# Mutating a minibinder against a Weeksellaceae DUF4369 protein

The target is the DUF4369 domain-containing protein from a Weeksellaceae bacterium.

Target sequence: MLKQLYIFLFSMALFTASAQKMEADGFILSISDVKSEKYKTEFFGRVQNITEHTGTYRIQKGGRQIATQKFTLMNMDGSPTLNFRTAQDTGNTLSYQPETKTFDFAGENHKARNTSNTENLILSGLLVYAKYLENNGE

Starting binder: DDDDEEELQIEYYSLIMLLIYLKRKLKKTKDEKEKRKILAKLADASAKLRAVYDKLLAIREKKRRS

All structures and binding effects here come from computation, not from experiment.

## I16L, Y53F, L57Q

On the binder's first helix, Ile16 touches target Phe43 and Met76. On its second, Tyr53 meets target Phe44, and Leu57 has no steady partner. What do I16L, Y53F and L57Q do?

Prediction: The variant comes out ahead and becomes the baseline. Leu16 and Phe53 keep the same partners, and Gln57 stays free. A better hydrophobic fit is plausible, but the contacts do not explain the gain.

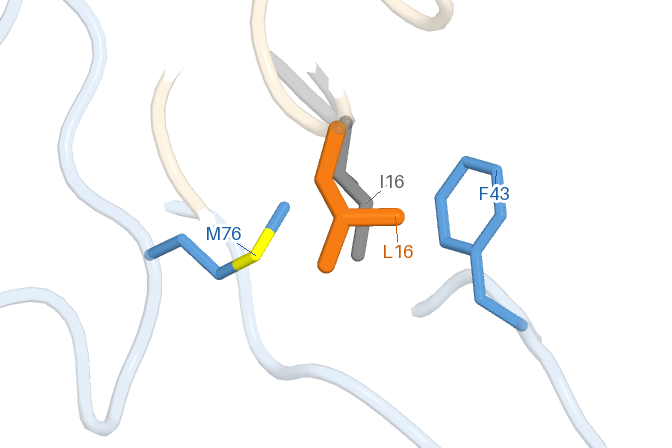
I16L beside target Phe43 and Met76, with the old side chain gray, the new one orange and target residues blue. Here and below, any dashes link polar atoms that lie close in one sampled model; a bond that most other predictions lack is treated as absent in the text.

## L16I, Y21F, K41R

Binder Leu16 touches target Phe43 and Met76, Tyr21 rests on target Thr72 and Arg85, and Lys41 is free. How do L16I, Y21F and K41R fare?

Prediction: They are predicted to diminish binding and are dropped. Phe21 keeps only target Arg85, while Ile16 has the same partners. The missing hydroxyl or the return to isoleucine may be responsible.

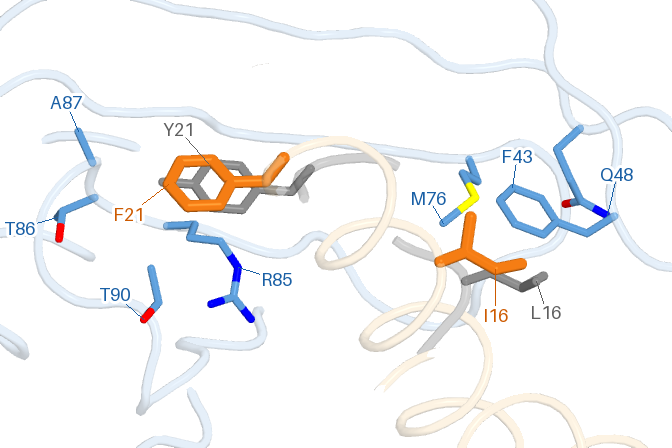
Y21F and L16I near target Phe43, Met76 and Arg85.

## S14N, M17S, K28A, L49A

Binder Ser14 hydrogen-bonds to target Asn83, and Met17 lies across target Met74, Asn75, Met76 and Asn83. Binder Leu49 touches target Phe44, while Lys28 is free. What follows from S14N, M17S, K28A and L49A?

Prediction: The set is predicted to be harmless, and the baseline stays. Asn14 hydrogen-bonds with target Ser95 and, through backbone, with Arg85, which Ser17 also engages. These bonds may offset the lost packing.

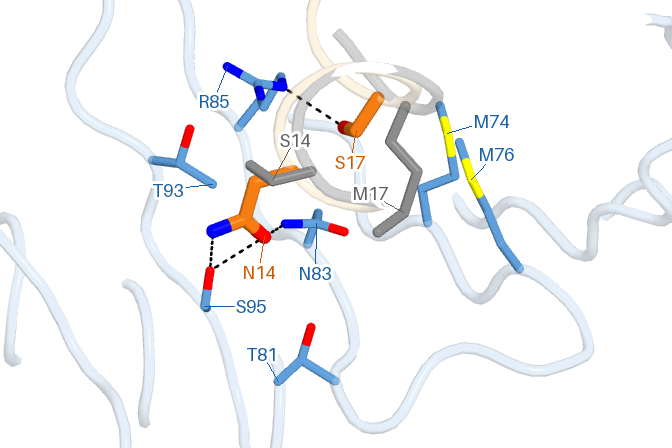
M17S and S14N near target Asn83, Arg85 and Ser95.

## L16F, R24Y, R50G

Binder Arg24 forms salt bridges with target Glu37 and Glu52, Leu16 touches target Phe43 and Met76, and Arg50 grazes target Phe44. What happens with L16F, R24Y and R50G?

Prediction: The predicted loss is large, and the binder cannot be placed reliably. Tyrosine cannot form those salt bridges, phenylalanine may crowd its site and glycine may loosen the helix.

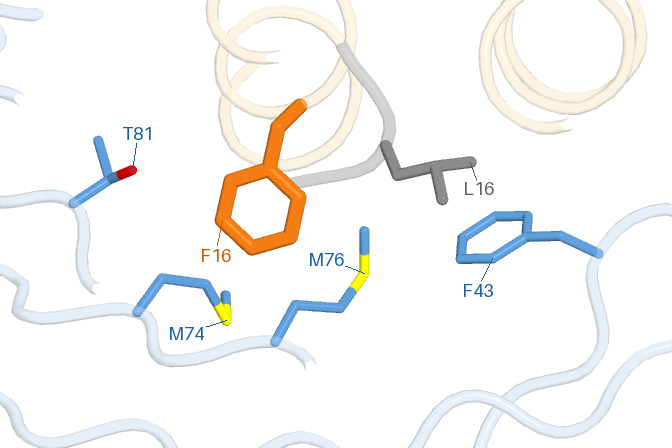
L16F near target Phe43, Met74 and Met76.

## Y12V, L16M, M17N, F53M

Binder Tyr12 and Phe53 both meet target Phe44, while Leu16 and Met17 share target Met76. How does binding respond to Y12V, L16M, M17N and F53M?

Prediction: The variant is predicted to bind much more weakly. Val12 loses contact, and Asn17 leaves target Met76 while hydrogen-bonding to target Arg85. Both new methionines make contacts, but probably cannot make up for the lost aromatic packing.

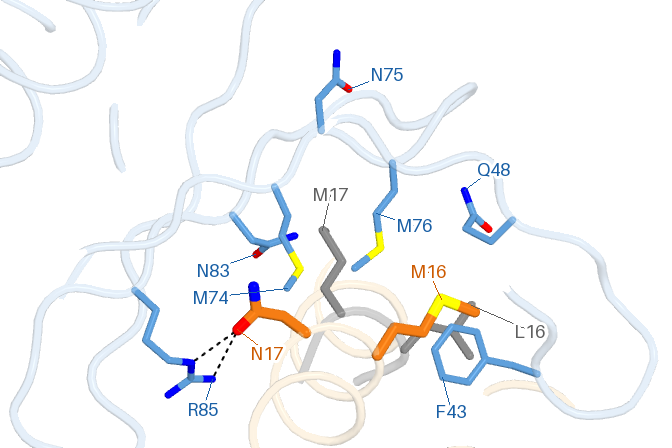
M17N and L16M near target Phe43, Met76 and Arg85.

## Y13W, L16V, M17F, F53L

Binder Tyr13 lies against target Met76 and the Gly78–Pro80 loop. Binder Leu16 and Met17 also touch Met76, and Phe53 meets target Phe44. What comes of Y13W, L16V, M17F and F53L?

Prediction: This variant falls far behind. Trp13 keeps the loop, but Phe17 misses target Met76, and binder Ile10 and Tyr12 lose their packing. The larger rings may keep the helix from settling.

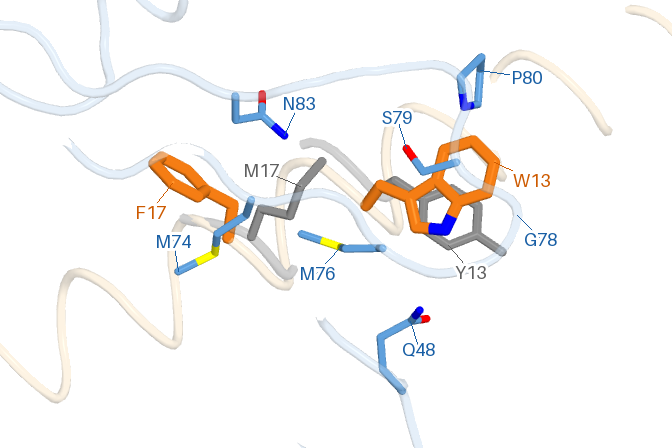
Y13W and M17F near target Met74, Met76 and Pro80.

## I10M, Y21F, L49I, F53Y

Binder Ile10 touches target Pro80, Tyr21 touches target Thr72 and Arg85, and Leu49 and Phe53 share target Phe44. Where do I10M, Y21F, L49I and F53Y lead?

Prediction: They are predicted to be harmful. Phe21 and Ile49 keep their partners, but Met10 only brushes the target and Tyr53 loses contact. Thinner packing at target Pro80 and Phe44 is a likely cause.

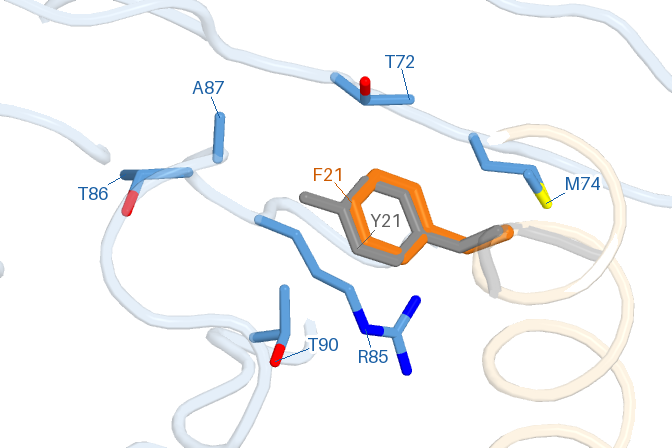
Y21F near target Thr72 and Arg85.

## S14E, I20V, R50K, R65A

Binder Ser14 bonds to target Asn83, and Ile20 sits among target Tyr39, Thr41, Phe43, Ile50 and Met74. Binder Arg50 grazes target Phe44, and Arg65 is free. What do S14E, I20V, R50K and R65A change?

Prediction: Together they are predicted to boost binding, and all enter the baseline. Glu14 hydrogen-bonds to target Thr81 and Ser95, and Val20 keeps every partner except Thr41. Lys50 and Ala65 are free. Glutamate's longer reach may help, though no variant isolates it.

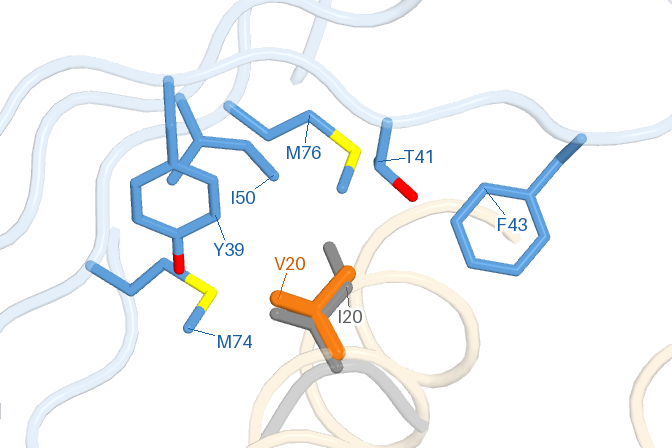
I20V among target Tyr39, Phe43, Ile50 and Met74.

## Y12M, Y13F, E14I

Binder Tyr12 meets target Phe44, Tyr13 lines the target's Pro80 loop, and Glu14 bonds to target Thr81 and Ser95. What is the effect of Y12M, Y13F and E14I?

Prediction: A large predicted loss follows, with no dependable bound structure. Each mutation removes a hydrogen-bonding group, which may leave the helix poorly anchored.

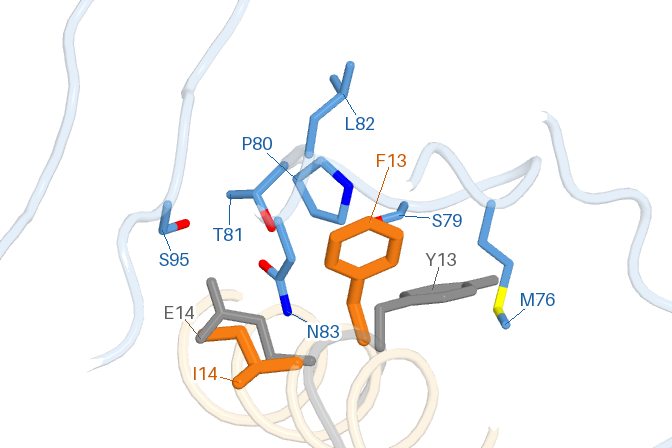
Y13F and E14I laid onto the earlier design's pose, near target Pro80, Thr81 and Ser95.

## Y13F, M17R, L18I

Binder Tyr13 lines that same loop, Met17 covers target Met74, Met76 and Asn83, and Leu18 touches target Arg85. How do Y13F, M17R and L18I compare?

Prediction: Binding is predicted to be much weaker. The binder shifts, Phe13 touches only target Thr81, and Ile18 loses contact. Arg17 lands near target Arg85, where the like charges probably repel.

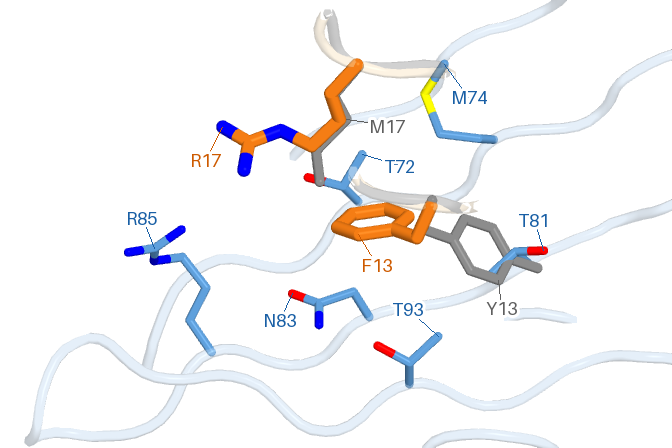
Y13F and M17R near target Met74, Thr81 and Arg85, with the old binder laid onto the new pose.

## Y13Q, E14I, L18Q, Y21H

Binder Tyr13 and Glu14 hold the target's Gly78–Thr81 loop, while Leu18 and Tyr21 share target Arg85. What results from Y13Q, E14I, L18Q and Y21H?

Prediction: The variant comes out far behind. The binder moves, and although Gln13 hydrogen-bonds to the loop, Gln18 and His21 lose contact and Ile14 gives up glutamate's bonds. The new polar contacts seem a poor exchange.

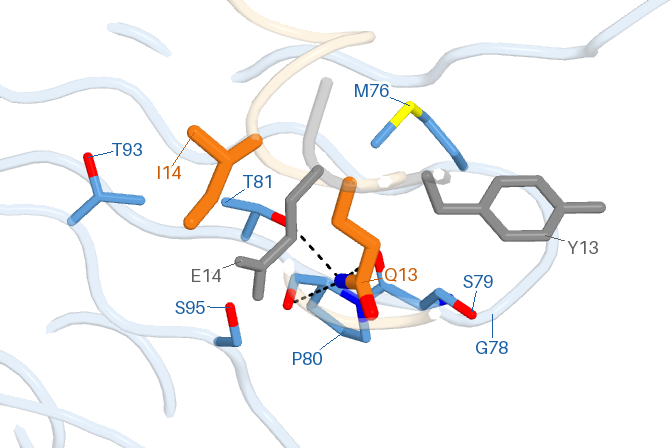
Y13Q and E14I near target Pro80, Thr81 and Thr93.

## Q9T, L19I, K35R, L49A

Binder Gln9 and Lys35 have no steady partners, Leu19 touches target Phe43, and Leu49 touches target Phe44. How do Q9T, L19I, K35R and L49A fare?

Prediction: The variant is predicted to bind more tightly and becomes the baseline. Thr9 reaches target Pro80, Ile19 and Ala49 keep their partners, and Arg35 stays free. Binder Lys50 now meets target Phe44, and Gln57 hydrogen-bonds to target Arg46. The small alanine may let the second helix sit closer, although L49A was also in an earlier tie.

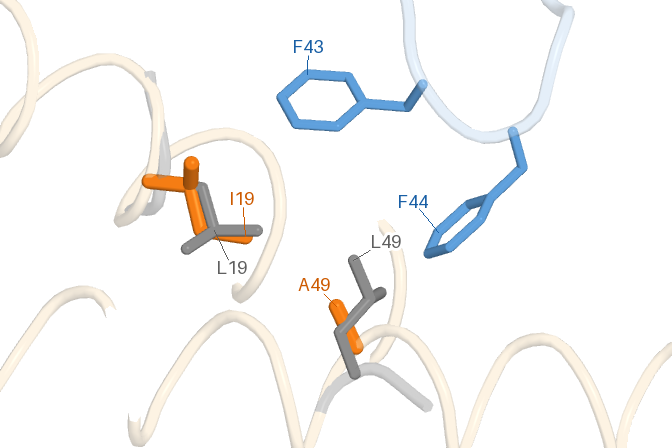
L49A and L19I beside target Phe43 and Phe44.

## Y13A, L16M, M17E, R60A

Binder Tyr13, Leu16 and Met17 surround target Met76, and Arg60 sits near the like-charged target Arg46. What happens with Y13A, L16M, M17E and R60A?

Prediction: The set is predicted to be very harmful. Glu17 gains hydrogen bonds and a salt bridge to target Arg85, and Ala60 removes the charge conflict, but Ala13 scarcely reaches the target. Losing the ring may outweigh those benefits.

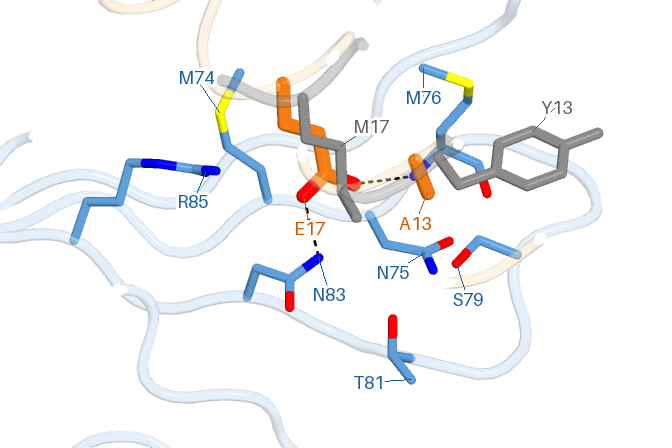
M17E and Y13A near target Met76, Asn83 and Arg85.

## E14N, M17N, K50R, F53Y

Binder Glu14 bonds to target Thr81 and Ser95, Met17 covers target Met74 and Met76, and Lys50 and Phe53 share target Phe44. What do E14N, M17N, K50R and F53Y bring?

Prediction: They bring a large predicted loss. Asn14, Asn17 and Tyr53 hydrogen-bond to target Asn83, Arg85 and Arg46 respectively, but binder Val20 and Tyr21 lose some packing, which may matter more.

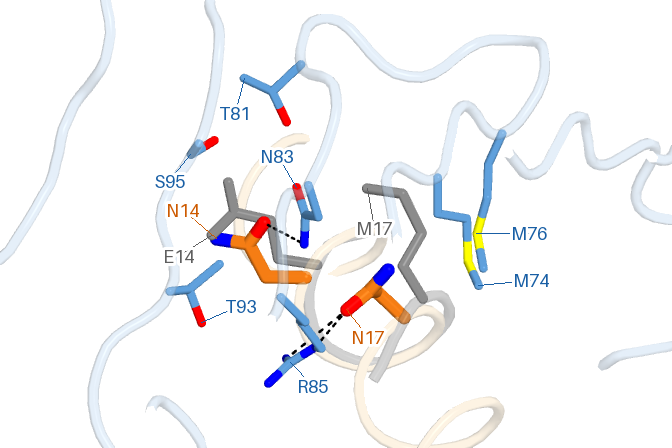
M17N and E14N near target Met74, Asn83 and Arg85.

## T9S, Y12W, M17H, F53H

Binder Thr9 touches target Pro80, Tyr12 and Phe53 share target Phe44, and Met17 covers target Met74, Met76 and Asn83. Where do T9S, Y12W, M17H and F53H lead?

Prediction: They are predicted to diminish binding sharply. Trp12 and His17 retain the old partners, but binder Ser9 and Ile10 lose target Pro80, and His53 and Gln57 lose target Arg46. Those losses may explain the drop.

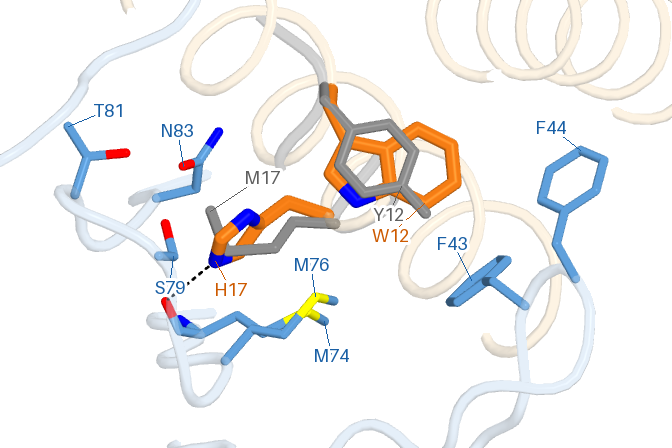
M17H and Y12W near target Phe43, Phe44 and Met74.

## E6F, M17S, S46M

Binder Glu6 and Ser46 are free, while Met17 rests on target Met74, Met76 and Asn83. What follows from E6F, M17S and S46M?

Prediction: Predicted binding is about level, so the baseline stays. Phe6 reaches target Pro80, Met46 brushes target Phe44, and Ser17 again hydrogen-bonds to target Arg85. These contacts may balance the packing lost on target Met76.

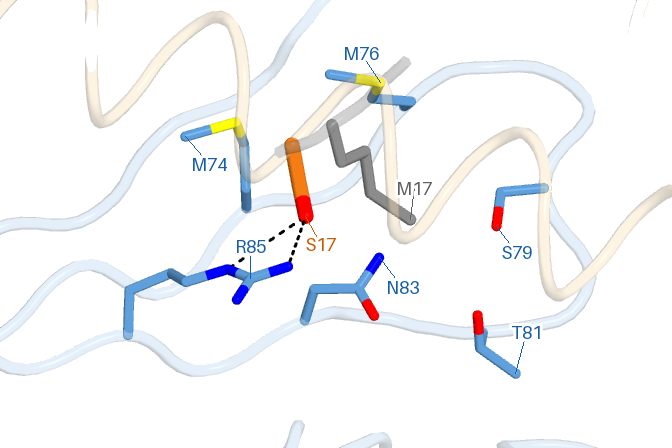
M17S near target Met74, Asn83 and Arg85.

## T9S, Y21F, K25L, K41H

Binder Thr9 touches target Pro80, and Lys25 grazes target Ala87. In this baseline, Tyr21 also bonds to the target's Thr86 backbone, and Lys41 forms a salt bridge with target Asp89. What do T9S, Y21F, K25L and K41H change?

Prediction: The set is predicted to be harmless but is not kept. Both polar links disappear, perhaps offset by Phe21 packing against target Gln88 and Asp89, and Leu25 against Gln88.

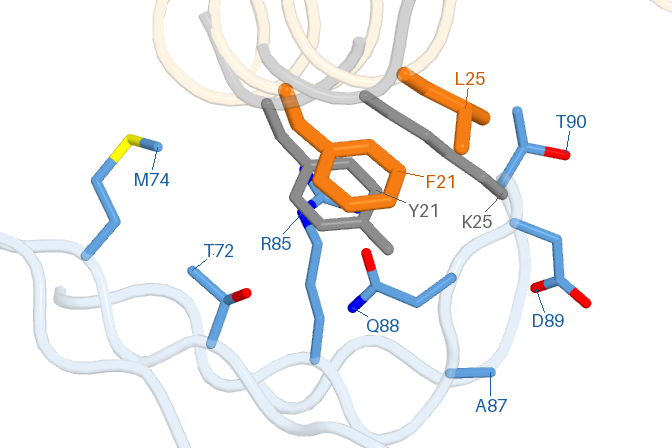
Y21F and K25L near target Arg85, Gln88 and Asp89.

## What does this target want from a binder?

The best design carries Q9T, S14E, I16L, L19I, I20V, K35R, L49A, R50K, Y53F, L57Q and R65A, and is predicted to bind far more tightly than the start.

Final binder: DDDDEEELTIEYYELLMLIVYLKRKLKKTKDEKERRKILAKLADASAKAKAVFDKLQAIREKKRAS

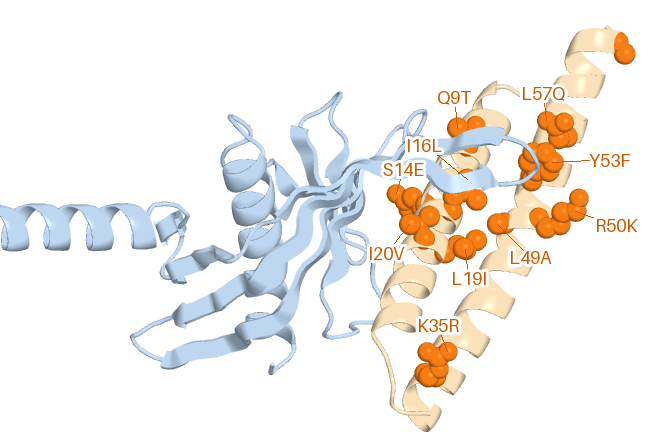
The final complex, with the target pale blue, the binder pale orange and mutated side chains as orange spheres.

Mutations came in groups, so individual preferences are inferred. The predictions favor a hydrophobic face on the first helix, with Leu16, Met17, Ile19 and Val20 over target Phe43, Met74 and Met76. They also favor Tyr12 on target Phe44 and Tyr13 along the target's Pro80 loop, since every variant replacing either falls far behind. Binder Leu18 and Tyr21 cover target Arg85, while on the second helix a small Ala49 and an aromatic Phe53 suit target Phe44.

Around this core, the predictions favor Glu14 bonding to target Thr81 and Ser95, and Arg24 pairing with target Glu37 and Glu52. At binder position 17, serine is tolerated, whereas asparagine, rings and charged residues appear only in large predicted losses. The broader thing to avoid is trading packing for extra hydrogen bonds, which in these variants at position 13 or 17 at best breaks even.